The target was a GH25 family lysozyme from Bacilli.

Target sequence: MSIPTPVILDISEWQTPNTINYDKLAKSLDGVIVRIQYGSRYIDKHYKTHIAEFQKRGVPVAVYAWVRGVSNSDMEKEATDFYNRAKAYNPTFWWLDVEEKSMSDMKTGIEKYRTKLKSLGAKKWGHILQTTCMPALI

Starting minibinder sequence: QSYSLSLAEEEDEDDDDDRLGFRFRVELGGLFIKVLVRFPADDDDFDIDEILEKMKEIFEFFGMSEEEADRAVREAERLIRRFLRER

A model of the two together, with the target as the first chain:
Amino acid sequence: MSIPTPVILDISEWQTPNTINYDKLAKSLDGVIVRIQYGSRYIDKHYKTHIAEFQKRGVPVAVYAWVRGVSNSDMEKEATDFYNRAKAYNPTFWWLDVEEKSMSDMKTGIEKYRTKLKSLGAKKWGHILQTTCMPALI
Amino acid sequence: QSYSLSLAEEEDEDDDDDRLGFRFRVELGGLFIKVLVRFPADDDDFDIDEILEKMKEIFEFFGMSEEEADRAVREAERLIRRFLRER
Repeated sequence: MSIPTPVILDISEWQTPNTINYDKLAKSLDGVIVRIQYGSRYIDKHYKTHIAEFQKRGVPVAVYAWVRGVSNSDMEKEATDFYNRAKAYNPTFWWLDVEEKSMSDMKTGIEKYRTKLKSLGAKKWGHILQTTCMPALI
Repeated sequence: QSYSLSLAEEEDEDDDDDRLGFRFRVELGGLFIKVLVRFPADDDDFDIDEILEKMKEIFEFFGMSEEEADRAVREAERLIRRFLRER
């Protein structure tokens, strides 16, 4: 049996809606992960548009937050903002994008983030860990 | 250009089986393209050529030339195969 491996586009305001043919793009995707926020203070400019355009075309939509909490309390605040901003869209997964060390005990901070999301009602979550910038090959 | 591969872990409150994947990131001229790929439940179902073809389509959709997209796909393949060998 052959089961295709899902290929999922991670999309944010850097992919401006006015430049996207969503009909064409949706045909190439098995799903999307849409950025909601960069920490609590920066809300992605285009998340509502991206979510709406992909959901109307039947593309599964997950969401993510770029994690920047500086304390356990701040991590819980970020999780709360993340949940409240995106819950109405009924996302398939709640992704934590962990690409920087924002506090000394990052492991505990991430656990606080995930625990808060679970307590608010998220049932499926994920995290992306330890992003490595490889040197440019050219 | 820069390329990176990150570990992606999924959890489901109703399912004890965690699922692994990876996210490939390419940066070209201020453009960031990120693609997440989930591991299949069975290693025999992993079709790296199909994944790379889909990635190439996405890269070209967002404005990479065929040559740029081929280069990114070759780097993605190198990183993915290395990750699979070392896990």

Nothing was measured in the lab; every structure and every effect below was a computed prediction.

The first design, E13K+I51H+I58M, was predicted to weaken binding severely. Binder E13 had lain against target K118, K123 and W125, while binder I51 and I58 had covered target T5, V7 and L29. The variant could not be placed reliably, so its contacts were unknown. A positive charge among lysines and a disturbed hydrophobic patch were both plausible causes.

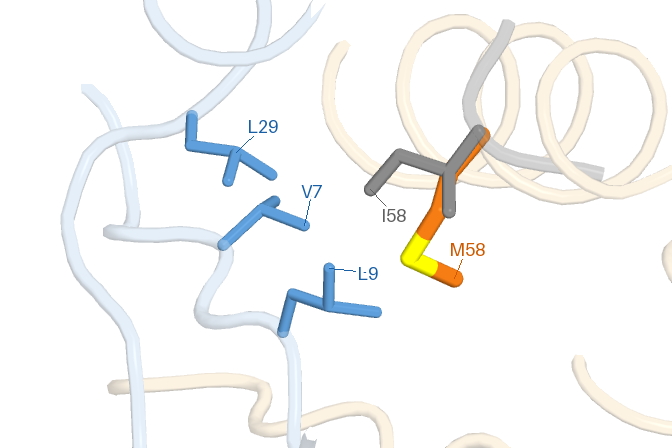
Binder I58M, laid onto the earlier pose, near target V7, L9 and L29, with the old side chain gray, the new one orange and target residues blue. The close-ups each come from a single predicted structure, whose polar contacts are dashed; only those that persist from model to model count as bonds in the text.

E11S+R23V, again made from the start, was predicted to be harmless but no improvement. Binder S11 kept the backbone hydrogen bond and packing with target W125 but lost the salt bridge to target R114. Binder V23 still touched target I128, without arginine's bridges to target D10, D97 and E99. Those charge pairs appeared dispensable.

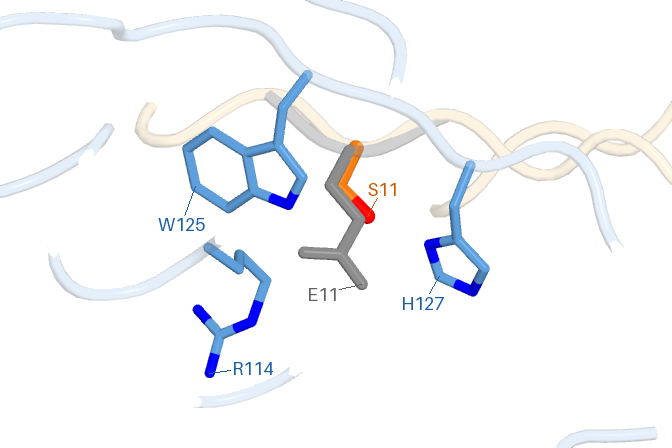
Binder E11S beside target R114, W125 and H127.

With D45I+R71F, affinity was expected to stay about the same, so the start remained the running best. Binder D45 had only grazed target M1 and S2, and neither I45 nor either residue at binder position 71 held a lasting contact.

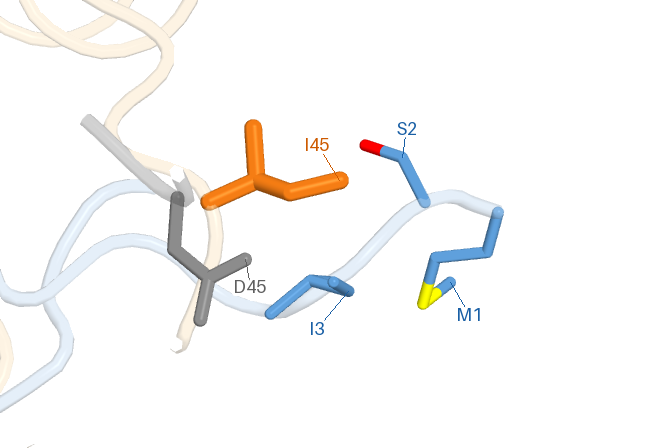
Binder D45I near target M1, S2 and I3.

E11Y alone was predicted to strengthen binding and became the running best. Like serine, the binder's tyrosine gave up the bridge to target R114 and kept the backbone bond and packing with target W125. Since the serine design had gained nothing, the aromatic ring may have covered this surface better, although no new contact showed it.

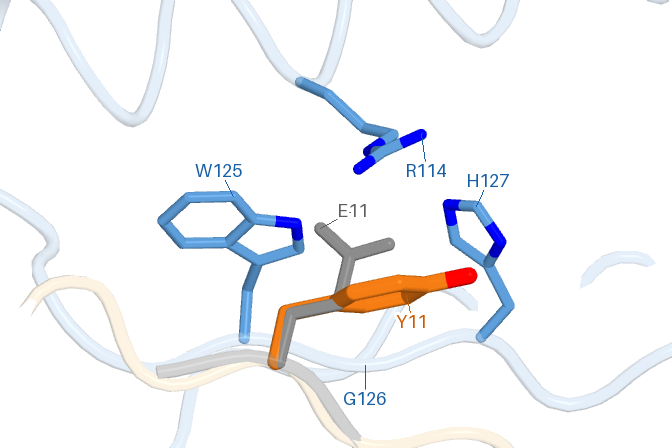
Binder E11Y with target R114, W125, G126 and H127.

Adding G29D+K34T was expected to reduce affinity sharply. Binder position 29 made no stable contact before or after. Binder K34 had formed a salt bridge with target D10 and a hydrogen bond with target Y64, and the short, neutral threonine lost both while keeping the backbone pairing. That made the missing lysine the likelier cause.

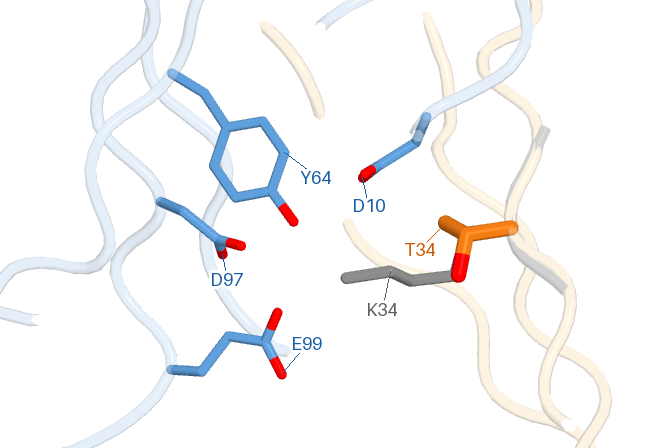
Binder K34T with target D10, Y64, D97 and E99.

A8V+K34Y was predicted to be very harmful. Binder V8 reached target I128 as well as W95, and binder L31 picked up target W14. However, binder Y34 lost the same polar interactions with target D10 and Y64 that threonine had. Extra packing apparently could not replace a positive charge at this acidic site.

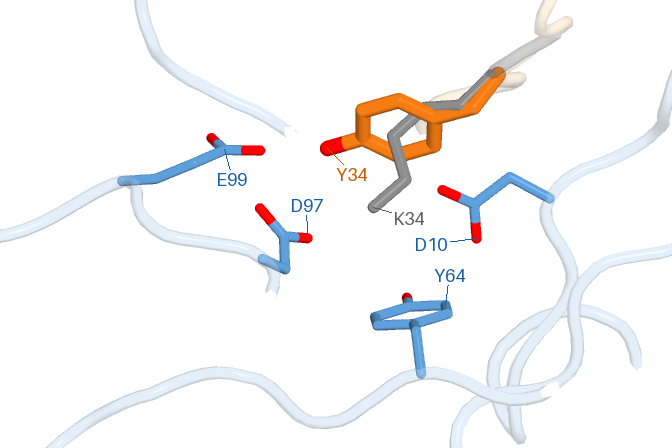
Binder K34Y with target D10, Y64, D97 and E99.

For K34Y+L36F, the prediction was much weaker binding. Binder F36 kept leucine's contacts with target I8, I33 and W95 and added I128, while binder Y34 again lacked the bridge to target D10. The lysine replacement shared with the previous design was the natural suspect, leaving the effect of phenylalanine unresolved.

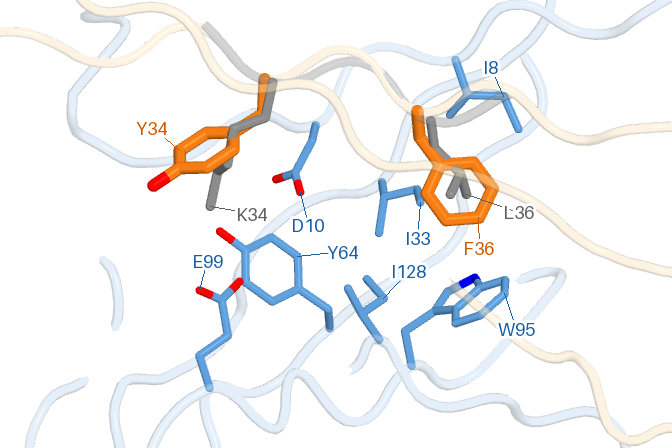
Binder K34Y+L36F among target I8, D10, I33, Y64, W95 and I128.

D12E+E50D+F61A was predicted to weaken binding greatly. Binder F61 had rested against target I20, N21, K24 and L25, whereas alanine reached only K24 and L25. Binder E12 lost the salt bridge to target K124 despite keeping its charge, and binder position 50 stayed out of contact. Either the lost ring or the lost bridge could have contributed.

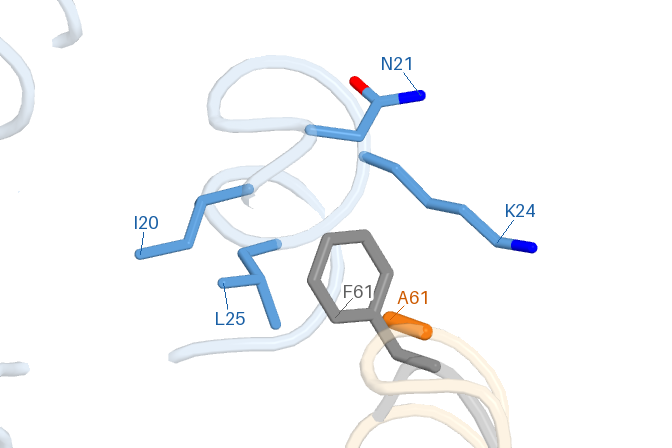
Binder F61A against target I20, N21, K24 and L25.

The next design, L7P+F46P+F61G, was expected to reduce affinity by a wide margin. Binder P7 preserved the backbone hydrogen bond to target L129, and binder position 46 had no regular partner either way. Binder G61 lost all of phenylalanine's packing, the most visible explanation, and glycine may also have destabilized its helix.

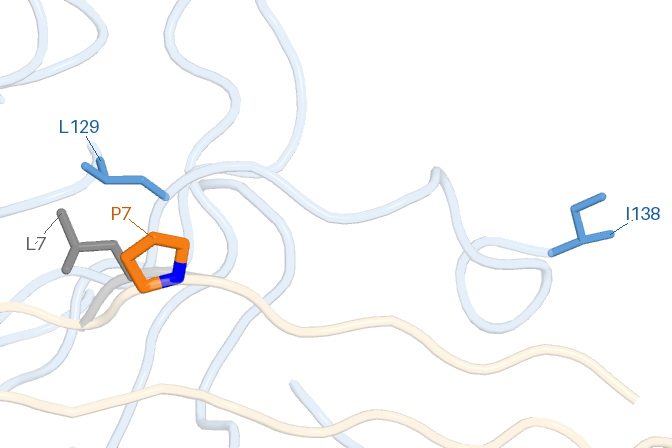
Binder L7P near target L129 and I138.

R38N+F61Y+F62L was predicted to be strongly harmful. Binder N38 lost the backbone bond to target P6 and the packing on target I8. In the binder's helix, Y61 gained a backbone bond to target N21 but left target I20, which binder L62 picked up. The bridge from binder K54 to target D30 also disappeared, so the damage could not be assigned to one replacement.

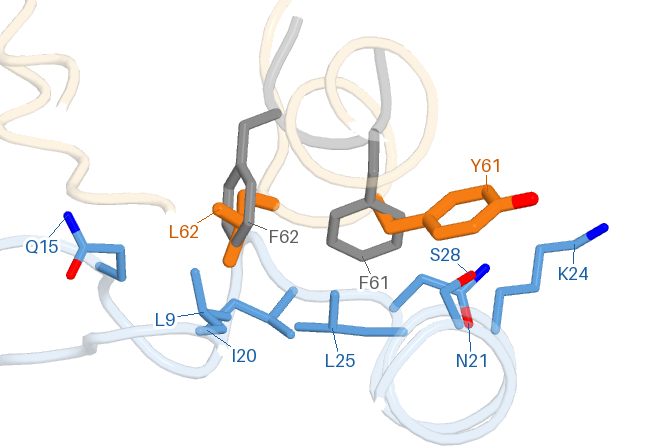
Binder F61Y+F62L with target L9, Q15, I20, N21, K24 and L25.

E9R+R38L was expected to enhance affinity, and both replacements joined E11Y in the running best. Binder R9 made the same backbone bond to target H127 as glutamate had. Binder L38 let go of target P6 but packed against target I8 and W95. Leucine plausibly suited that hydrophobic surface better than a charged side chain, though neither replacement was tested alone.

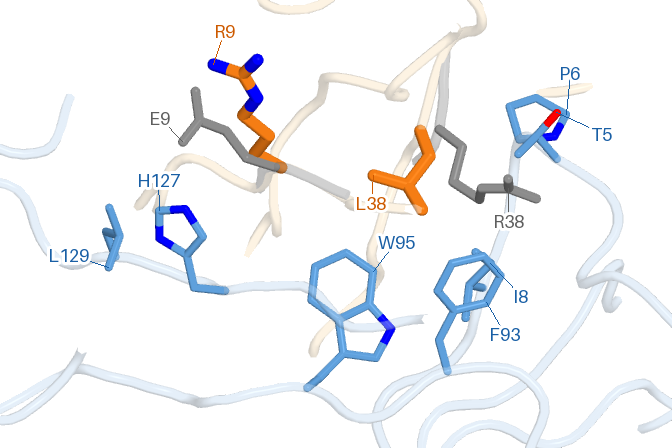
Binder E9R+R38L with target P6, I8, W95 and H127.

S6E+E13Q+D44N left predicted binding essentially unchanged and was not kept. Binder E6 sat near the like charge of target E99, binder Q13 lost a salt bridge to target K118, and binder position 44 remained out of contact. A bridge gained between binder R25 and target E99 may have offset those costs, or they may simply have been small.

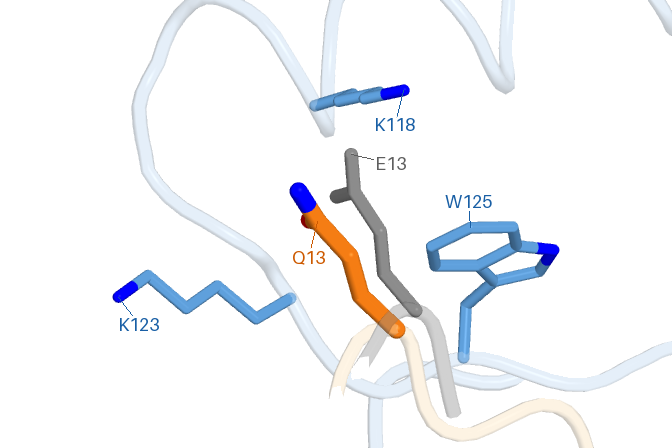
Binder E13Q beside target K118, K123 and W125.

With D12W+K34N+F61Y, a large drop in affinity was expected. Binder W12 still lay against target F93 and K124 but could not form a salt bridge, and binder N34 likewise lost its bridge to target D10. Binder Y61 again exchanged packing on target I20 for a hydrogen bond to target N21. All these positions had been changed in earlier unfavorable designs, and their effects could not be separated.

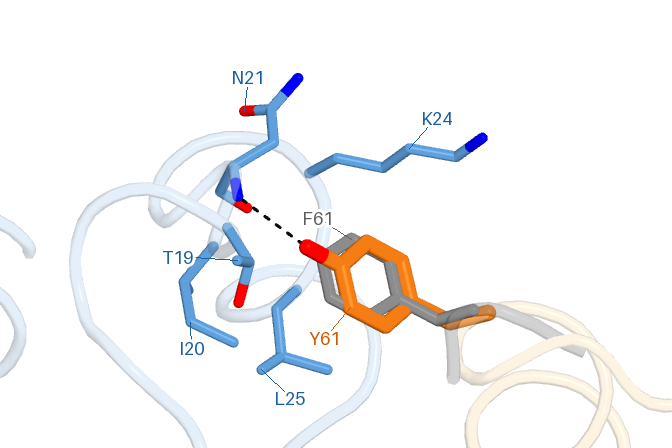
Binder F61Y with target T19, I20, N21, K24 and L25.

The single replacement E60L was predicted to be harmless, and the running best stood. Although it neighbored binder F61, this helix position did not engage the target as either glutamate or leucine, so the added hydrophobic surface presumably had nothing to cover.

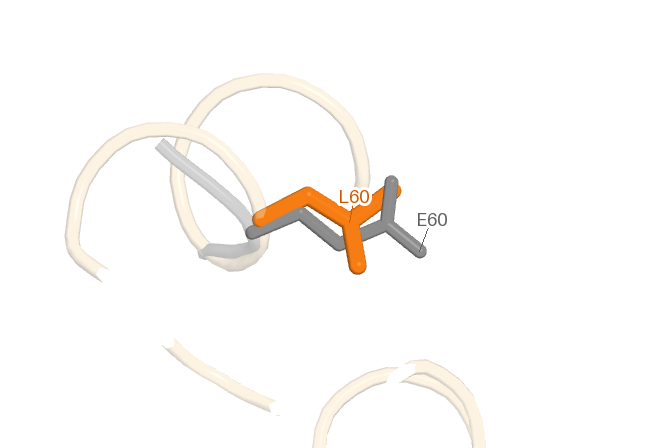
Binder E60L, with no target residue close enough to draw.

L7P+E10L+E50R was predicted to be helpful and became the running best. Binder R50 formed a salt bridge with target D30 and a hydrogen bond to the backbone of target T5, where glutamate had made no lasting contact. Binder L10 offered a nonpolar side chain to the same target rings, F93 and W95, and binder P7 kept its backbone bond to target L129. Binder R19 and F46 also engaged target P4 and T5, respectively. Arginine's reach and charge were an attractive explanation, but an untested one. The result also suggested that L7P had not been the main problem in its earlier combination.

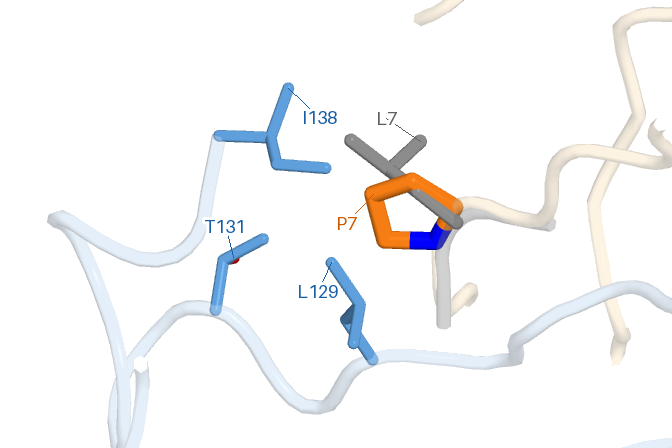
Binder L7P with target L129, T131 and I138.

On that background, P7D+I58V+F62L was predicted to weaken binding. Binder D7 kept its backbone bond but lost packing on target T131. The smaller binder V58 only brushed target L29, and binder L62 held target L9 and L25 but no longer Q15. Together these changes suggested a looser fit.

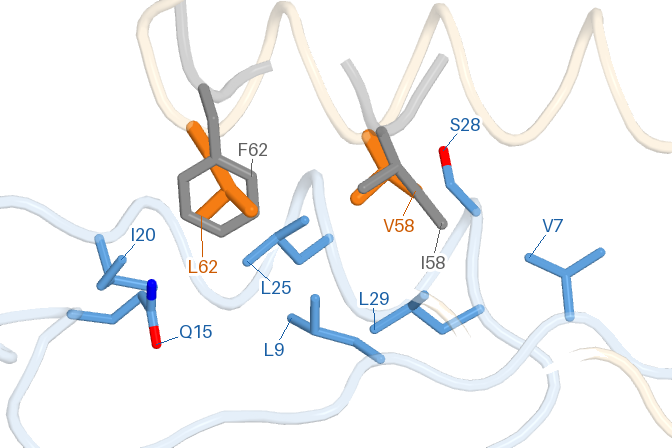
Binder I58V+F62L with target L9, Q15, L25, S28 and L29.

Affinity was also expected to fall with R19N+V35Q+F62M. Binder N19 lost the hydrogen bond to the backbone of target P4, binder M62 traded target Q15 for I20, and binder position 35 stayed marginal. The bridge from binder R50 to target D30 vanished too. The loss could have come from these polar contacts or from removing the aromatic ring.

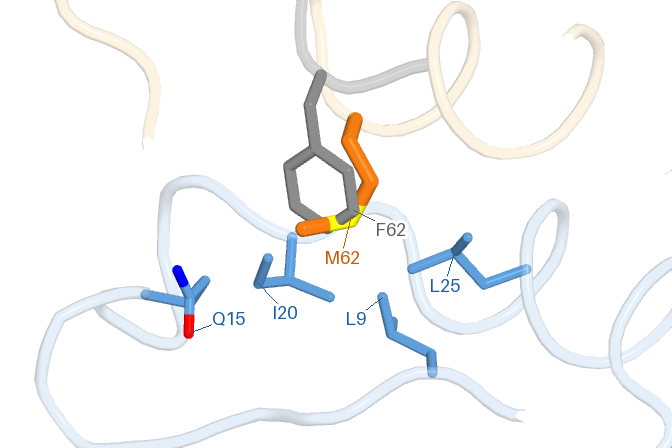
Binder F62M with target L9, Q15, I20 and L25.

R9E+L36W+F61M was predicted to be highly harmful. Returning binder position 9 to glutamate preserved its backbone bond. Binder W36 gained a hydrogen bond to target D10 but stopped packing on target I8, and binder L38 lost its hold on target P6, hinting that the bulky ring displaced the strand. Binder M61 also lost target I20 and N21, which offered another possible cause.

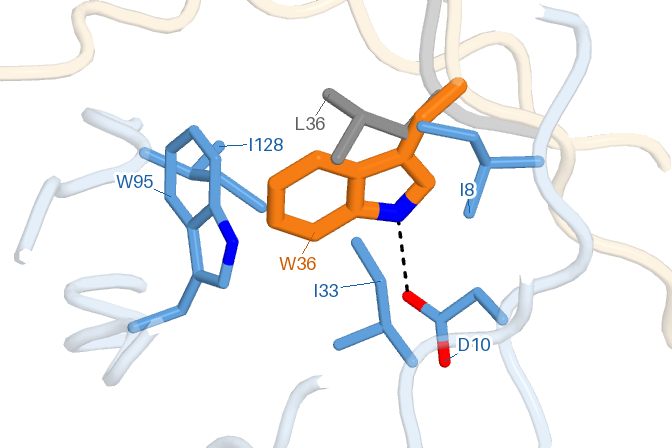
Binder L36W among target I8, D10, I33, W95 and I128.

I51M was expected to leave affinity about where it was and was not carried forward. Binder M51 kept target V7 but lost T5, and binder K54 lost its bridge to target D30. Neither contact seemed essential in this setting.

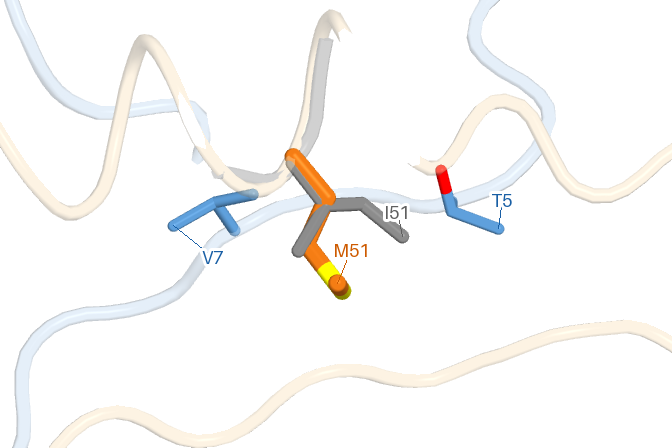
Binder I51M beside target T5 and V7.

The best design overall carried L7P+E9R+E10L+E11Y+R38L+E50R and was predicted to bind far more strongly than the start, with a confidently modelled interface.

Final sequence: QSYSLSPARLYDEDDDDDRLGFRFRVELGGLFIKVLVLFPADDDDFDIDRILEKMKEIFEFFGMSEEEADRAVREAERLIRRFLRER

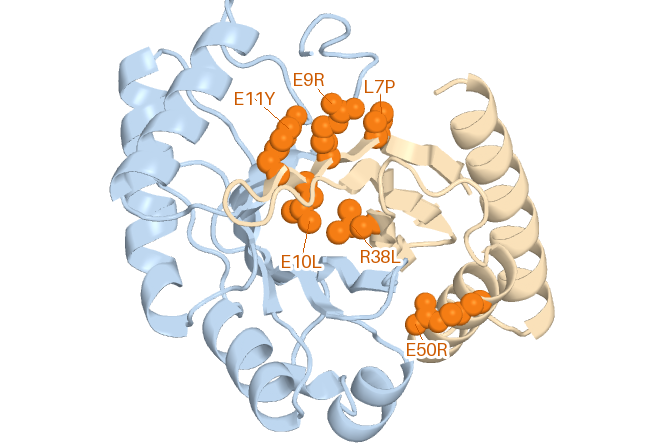
The final complex, with the target pale blue, the binder pale orange and side chains that differ from the start as orange spheres.

The predictions favored a binder that paired its strands with the target's backbone: binder positions 7, 9 and 11 with target L129, H127 and W125, and binder positions 34, 36 and 38 with target D10, I8 and P6. Around that framework they favored tyrosine at binder position 11, the only gain isolated by a single replacement. Leucines at binder positions 10, 36 and 38 covered the hydrophobic surface around target W95, and a long positive side chain at binder position 50 reached target D30, though the evidence for these came from combinations.

The predictions also favored keeping binder K34 against target D10, and keeping binder I58, F61 and F62 as a full hydrophobic face over target L9, I20, L25 and L29. Every design that replaced one of them fared worse, always alongside other replacements. The changes to avoid were therefore removing that lysine's charge, shrinking or reshaping that helix face and, less certainly, putting a large ring at binder position 36. The salt bridges from binder positions 11, 13 and 23 appeared expendable, and hydrophobic replacements away from the interface brought no predicted benefit.